Side-chain replacements in a minibinder against a DUF4912 protein

The target is a DUF4912 domain-containing protein from Eubacteriales.

Target sequence: MDHQHIPVPLPPDYHENALFLLVQSPRVLYVYWELSPGLKDLLEKKEKVQIRLNIEGRGPFYTTEFNMSQKSFYFSDVEPGLTYNCEIGIISHDNLFYPLLRSNSVSTPLDRPADGRTLAEAPPDNLPSSSSWGLPKDDK

Starting minibinder: SLQEALVIAEFASGNLDPFTAEIDDNGELLVDVEKLNYLYDENGSDVVELYVFRLVEDPETGELRPVYVAAVEVERQ

A model of the two together, with the target as the first chain:
């Protein structure tokens, strides 16, 4: 028997779905979203829906249940100096993650502020950072 | 030319069955009849909701990313 296809007309749907990822600090990312009614209907009816923060080139860093009643989420304790993206997706019955929405990529800055007034760092030794605190007050 | 699409088939049972399909130049989703009949039989239903996502190449990474298009209900013929 020949395989046949049926054409299924698609209604026009111009409501944009958006997932935006922003850097708040070297260790904190902020994500917010806007979902069309159609995508809300899919996600609301059931299923395991996850939001995932991925390190590009490495894979998932943090995964949690997606809470559609919220409009945004904070990822705390992320690693500085890395590039991330975020995905919202479903876990199907075959236990595979299917991303349905993906954010822009962002890169966290390094967690070491430029300190242009730091005295030249001594050769590496065991002095803790508190040695900056213990510099003796000069008698003049 | 044909556009790759991801389709999430949802049944009243709550099962979600992902599959790939194509959208033609007229903007219609082309769905394999045998695939649909298999899904109807497997899920004990004559009605499925299809959530359709266009697969678009990310110009920076080359990875396909889904872009939601529409939801459509399809009754068994």
């Amino acid at each position: 028997m020949d395989h046949q296809h049926i054409p299924v007309p698609l209604p026009p749907d111009y409501h944009e779905n958006a997932l935006f990822l922003l850097v708040q600090s070297p260790r904190v990312l902020y994500v917010y979203w806007e979902l069309s009614p159609g995508l809300k209907d899919l996600l609301e009816k059931k299923e395991k829906v996850q939001i995932r923060l991925n390190i590009e080139g490495r894979g998932p860093f943090y995964t949690t249940e997606f809470n559609m009643s919220q409009k945004s989420f904070y990822f705390s304790d992320v690693e500085p100096g890395l590039t991330y993206n975020c995905e919202i997706g479903i876990i199907s019955h075959d236990n595979l993650f299917y991303p349905l929405l993906r954010s822009n990529s962002v890169s966290t800055p390094l967690d070491r502020p430029a300190d242009g007034r730091t005295l030249a760092e001594a050769p590496p030794d065991n002095l803790p950072s508190s040695s900056s605190w213990g510099l003796p007050k000069d008698d003049k | 030319s044909l556009q790759e699409a991801l389709v999430i088939a949802e049944f009243a049972s709550g099962n979600l069955d992902p599959f790939t399909a194509e959208i033609d130049d007229n903007g219609e989703l082309l769905v394999d009849v045998e695939k649909l009949n298999y899904l109807y039989d497997e899920n004990g239903s004559d009605v499925v909701e299809l959530y359709v996502f266009r697969l678009v190449e990310d110009p920076e990474t080359g990875e396909l990313r889904p872009v939601y298009v529409a939801a459509v209900e399809v009754e068994r013929q």

All structures and binding effects described here are computed predictions, not experimental findings.

The first candidate carried D32->G at the end of the binder's third strand, where the aspartate hydrogen-bonded to target H3. The replacement was computed to be highly unfavorable, and no reliable bound arrangement emerged. Glycine may have loosened the backbone where the strand leads into the helix.

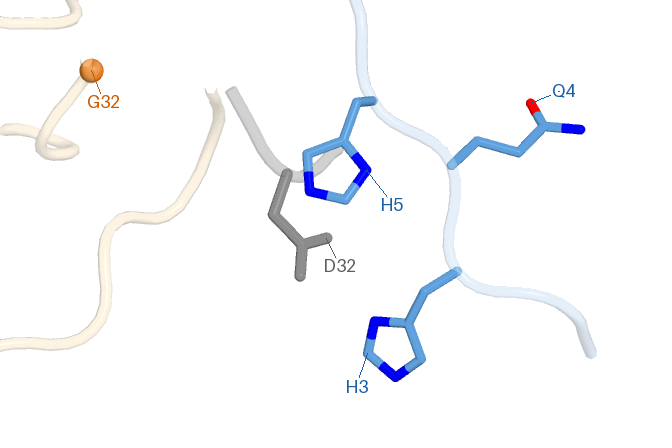
D32->G overlaid on the earlier pose near target H3, Q4 and H5, with the old side chain gray, the new one orange and target residues blue. Here and below, any dashes link polar atoms that lie close in one sampled model; the text goes by what most predictions agree on, which may be fewer bonds.

N43->A changed a binder helix residue with no consistent target contact. This candidate was expected to be a weaker binder. Alanine made no steady contact either, and binder D32 lost its bond to target H3, but the contacts do not explain how.

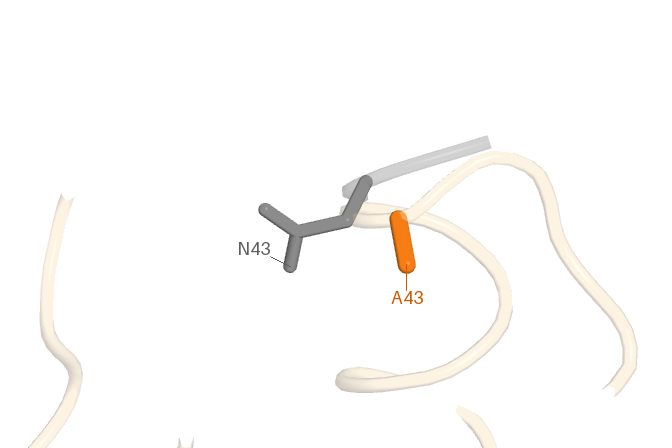
N43->A, with no target residue near enough to draw.

Next came E28->N/Y68->F. In the binder's third strand, E28 lay against target P7; in the fifth, Y68 rested on G38 of a target helix. The pair was computed to be unfavorable. N28 still met P7, while F68 leaned on target L39. The missing tyrosine hydroxyl may have mattered, but this candidate could not separate the replacements.

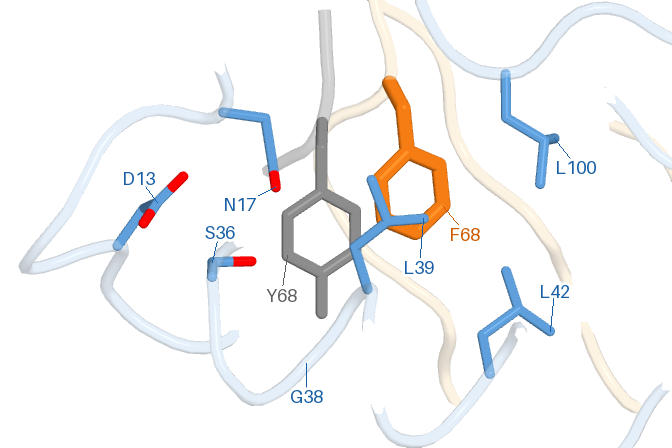
Y68->F beside target S36, G38, L39 and L42.

V72->P replaced a fifth-strand valine that touched target V8 and L10. A far weaker binder was predicted, with no dependable placement on the target. Proline lacks a backbone NH and fits strands poorly, so it probably distorted this hydrophobic surface.

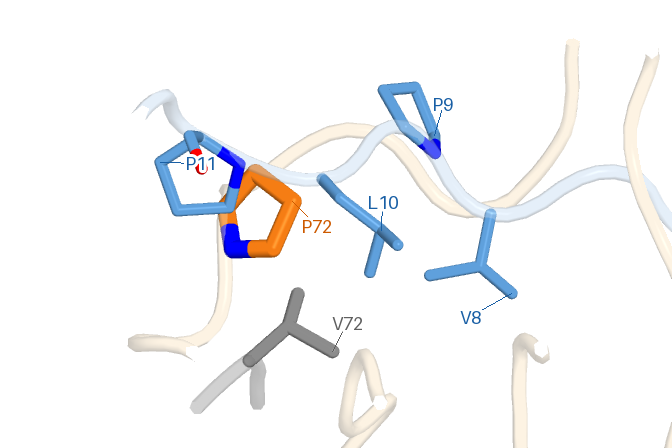
V72->P overlaid on the earlier pose near target V8, P9, L10 and P11.

In the second strand, N15->E altered a residue that only grazed target K46. The change was computed to be highly favorable and gave the new working design. E15 formed a salt bridge with target K48, binder I8 and L16 settled against target L42, and L16 gained a backbone hydrogen bond with target H93. A negative charge plausibly suited this lysine-rich patch and drew neighboring residues in.

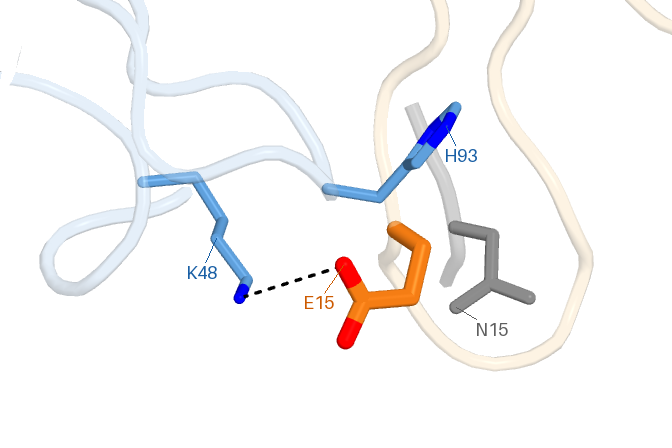
N15->E with target K48 and H93.

E10->Y/D17->Y exchanged two acids: first-strand E10, salt-bridged to target K45, and second-strand D17, which touched target H93. The result was expected to bind more weakly. The tyrosines kept those neighbors, but the bridges from binder positions 10 and 15 and the L16 backbone bond disappeared. Aromatic contact apparently could not make up for the polar pairings.

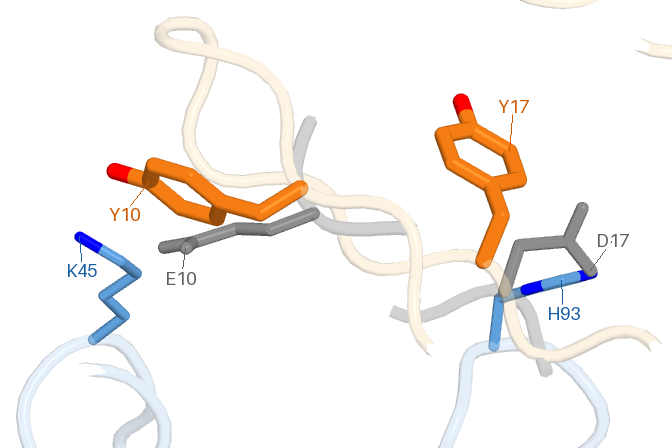
E10->Y/D17->Y with target K45 and H93.

Y68->L was tried where the tyrosine now covered target G38 and L39. It was computed to be unfavorable. Leucine reached both residues, but the binder shifted, losing the E15 bridge to target K48 and the I23 contact with target L10. A flat ring may sit better over the exposed backbone at a glycine.

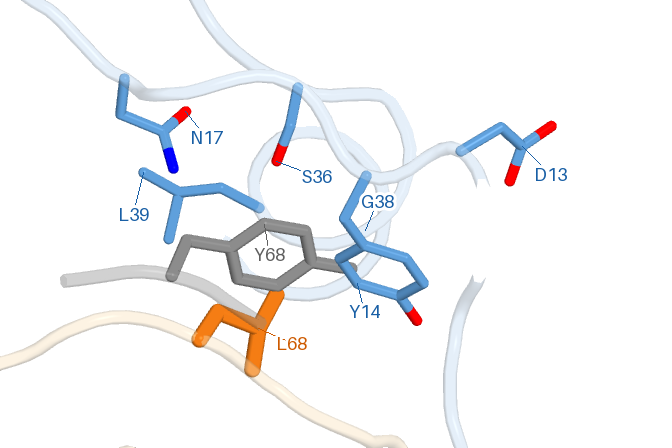
Y68->L near target S36, G38 and L39.

F53->W enlarged a fourth-strand residue nestled among target L39, L42 and L100. The prediction was for a weaker binder. Tryptophan kept those contacts and hydrogen-bonded to the L100 backbone, yet binder I8 left target L42 and the bridges to target K45 and K48 broke. The larger ring probably displaced its neighbors.

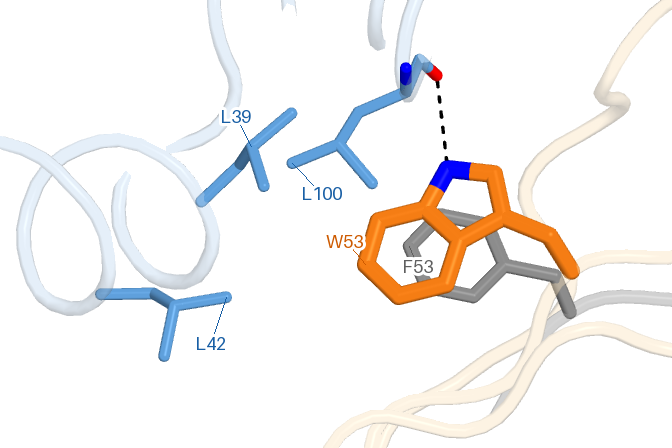
F53->W among target L39, L42 and L100.

Y68->E/A70->Y changed both the ring over target G38 and L39 and a nearby alanine touching target P11. Together they were computed to be very unfavorable. The binder moved, with E68 now against P11 and Y70 against target P9 and P11. Uncovering the target helix, adding bulk beside the prolines, or both could have been responsible.

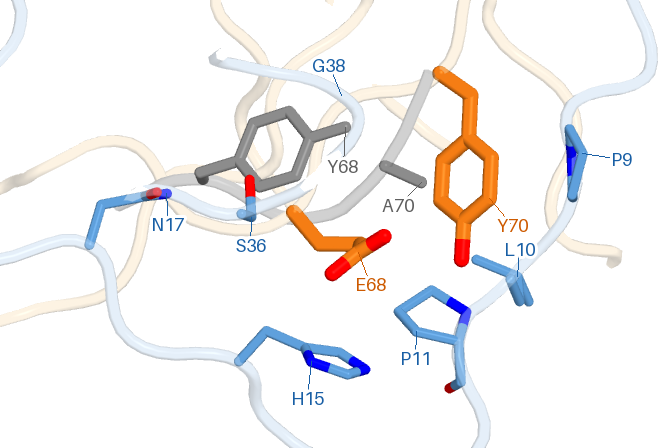
Y68->E/A70->Y near target P9, P11, S36 and G38.

E28->W/D32->L followed. Binder E28 ran alongside target P7, V8 and P9, while D32 by now only brushed target Q4 and H5. This candidate was expected to be a much weaker binder, and its position on the target was unresolved. Either replacement might have disturbed the third strand, which pairs with the target's backbone.

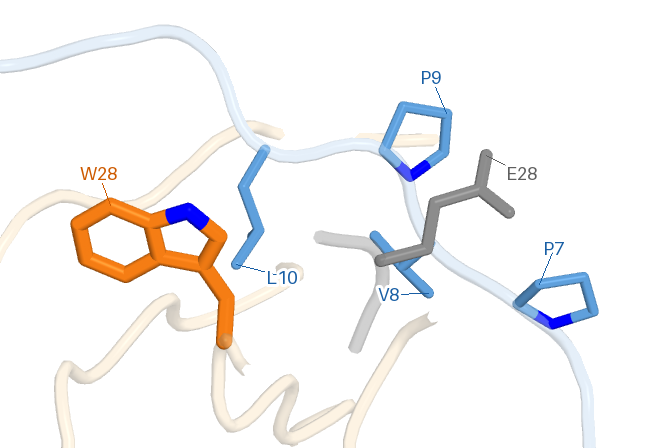
E28->W overlaid on the earlier pose near target P7, V8, P9 and L10.

D32->G was then tested in the working design, where the aspartate lay only loosely near target Q4 and H5. Again it was computed to be highly unfavorable, leaving no trustworthy complex. Since the bond to target H3 was already absent, the aspartate probably mattered for the binder's own shape, perhaps by capping the helix that follows.

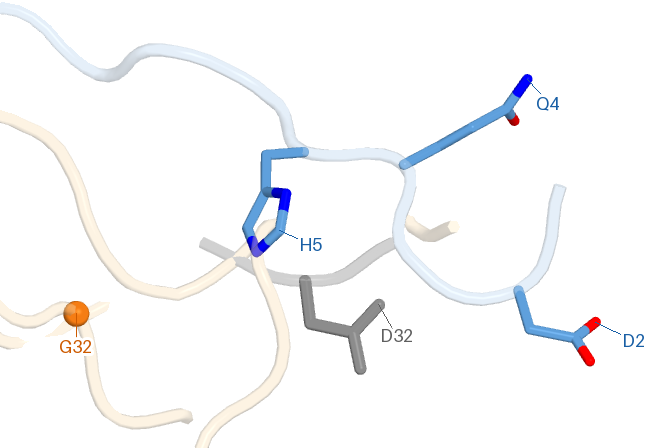
D32->G overlaid on the earlier pose near target D2, Q4 and H5.

V33->M/A71->K combined a helix position and a fifth-strand position. Binder V33 touched target Q4, H5 and I6 and shared a backbone hydrogen bond with Q4, whereas A71 had no steady partner. The candidate was expected to be a stronger binder and became the working design. M33 kept the backbone bond and the Q4 and I6 contacts, and K71 formed a salt bridge with target D41. Binder F11 reached target H93, although E15 lost its bridge to target K48. The new charge pair is a plausible contributor, but neither replacement was tested alone.

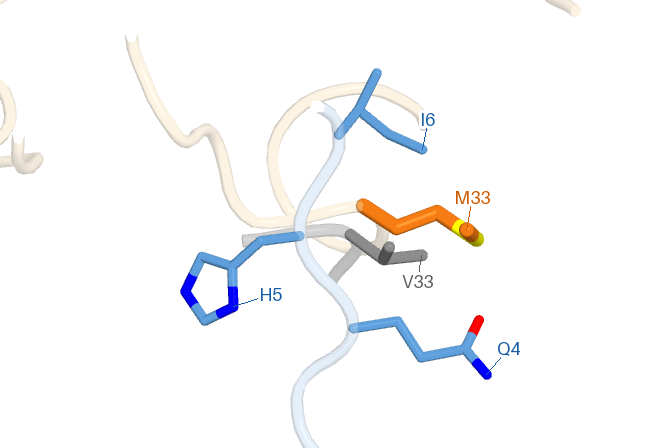
V33->M with target Q4, H5 and I6.

L6->Q/M33->L replaced a first-strand leucine at the fringe of target Y98 and L100, along with the methionine against target Q4 and I6. The combination was computed to be unfavorable. L33 preserved the methionine's contacts and Q6 stayed peripheral, but binder I8 withdrew from target L42 and L100. A polar residue at position 6 may have unsettled that hydrophobic cluster.

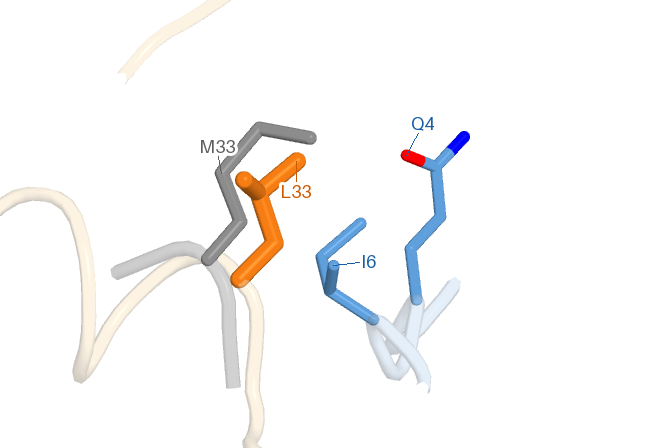
M33->L with target Q4 and I6.

In E15->K/G27->A, the binder's glutamate had been touching target H93, and its third-strand glycine was just within reach of target L10. A much weaker binder was expected. A27 made a backbone hydrogen bond with L10, but K15 found no steady partner, and binder E10 and F11 lost target K45 and H93, respectively. Repulsion from the target's lysines is a reasonable guess, though the alanine could also have contributed.

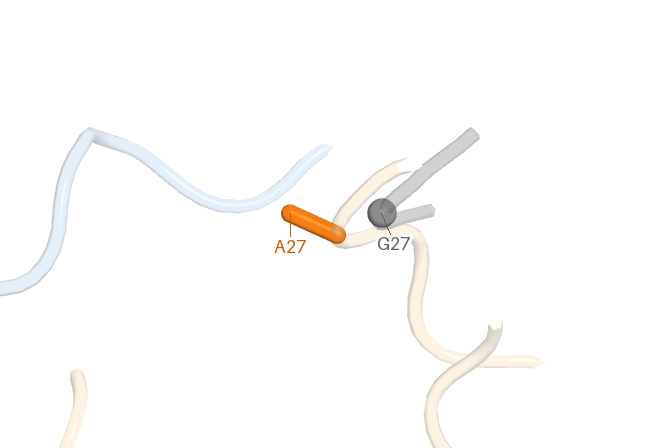
G27->A, with no target residue near enough to draw.

E28->N was next made alone, at a glutamate touching target P7 and V8. It was computed to be roughly neutral and was not kept. N28 retained P7, and binder G27 gained a backbone bond to target L10. This tolerance suggests that Y68->F caused the earlier paired loss, although the background differed.

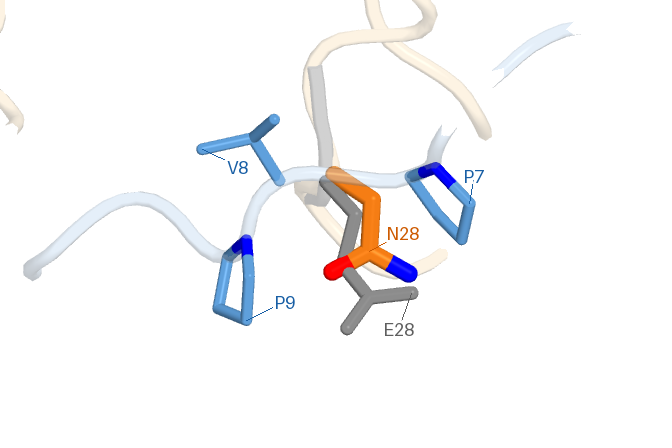
E28->N beside target P7, V8 and P9.

D17->S/P18->K altered the second strand, where D17 hydrogen-bonded to target H93 and P18 rested against target S92 and Y98. The pair was computed to be strongly unfavorable. S17 made no lasting contact, K18 kept only Y98, and binder F11 and E15 came away from H93. The aspartate's bond, the proline's rigidity, or both probably organized this edge of the interface.

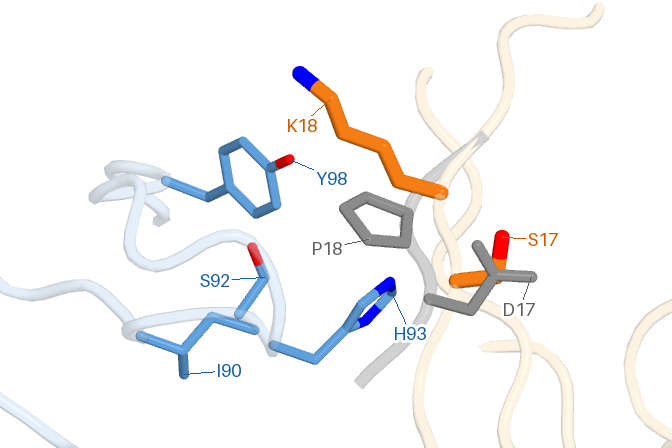
D17->S/P18->K near target I90, S92, H93 and Y98.

M33->L was made by itself, at the helix residue contacting target Q4 and I6. Predicted binding was essentially unchanged, and methionine stayed. Leucine kept both contacts and the backbone bond, which points to L6->Q as the likely liability when the two were combined.

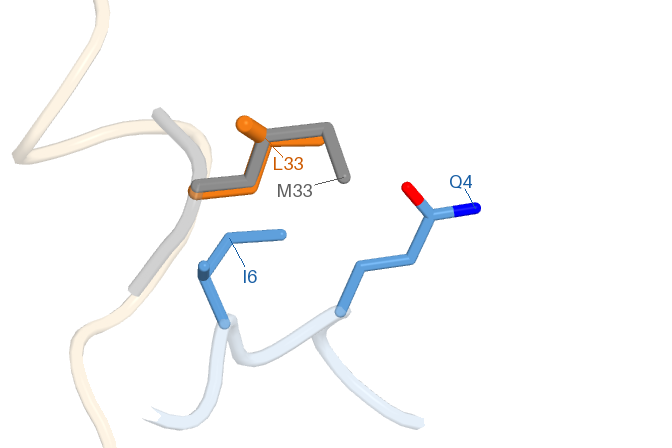
M33->L alone, with target Q4 and I6.

The best design overall carried N15->E/V33->M/A71->K. It was expected to be a far stronger binder than the start, with a confidently modelled interface.

Final sequence: SLQEALVIAEFASGELDPFTAEIDDNGELLVDMEKLNYLYDENGSDVVELYVFRLVEDPETGELRPVYVAKVEVERQ

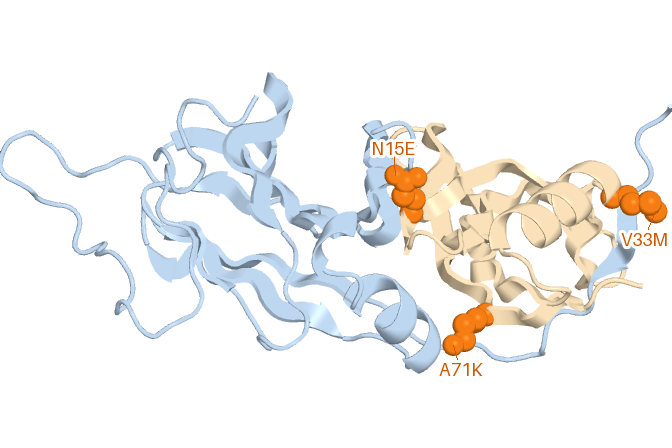
The final complex, with the target pale blue, the binder pale orange and side chains that differ from the start as orange spheres.

The predictions favor a binder whose L29, V31 and M33 make backbone hydrogen bonds with target V8, I6 and Q4, supported by aspartate at binder position 32. Hydrophobic binder residues I23, V52, V72 and V74 cover the target's V8 to P11 stretch, while I8, L16 and F53 gather around target L42. The models prefer phenylalanine to tryptophan at binder position 53, and tyrosine at 68 over target G38 and L39. Position 33 accepts methionine or leucine, and 28 accepts glutamate or asparagine.

Around that core, the predictions favor binder E10 facing target K45, glutamate at 15 near target K48 and H93, D17 and P18 against target H93 and Y98, and K71 facing target D41. They argue against glycine at binder position 32, proline at 72 and alanine at 43. Less certainly, because these came in pairs, they also disfavor lysine at 15, glutamine at 6 and extra bulk at 28 or 70.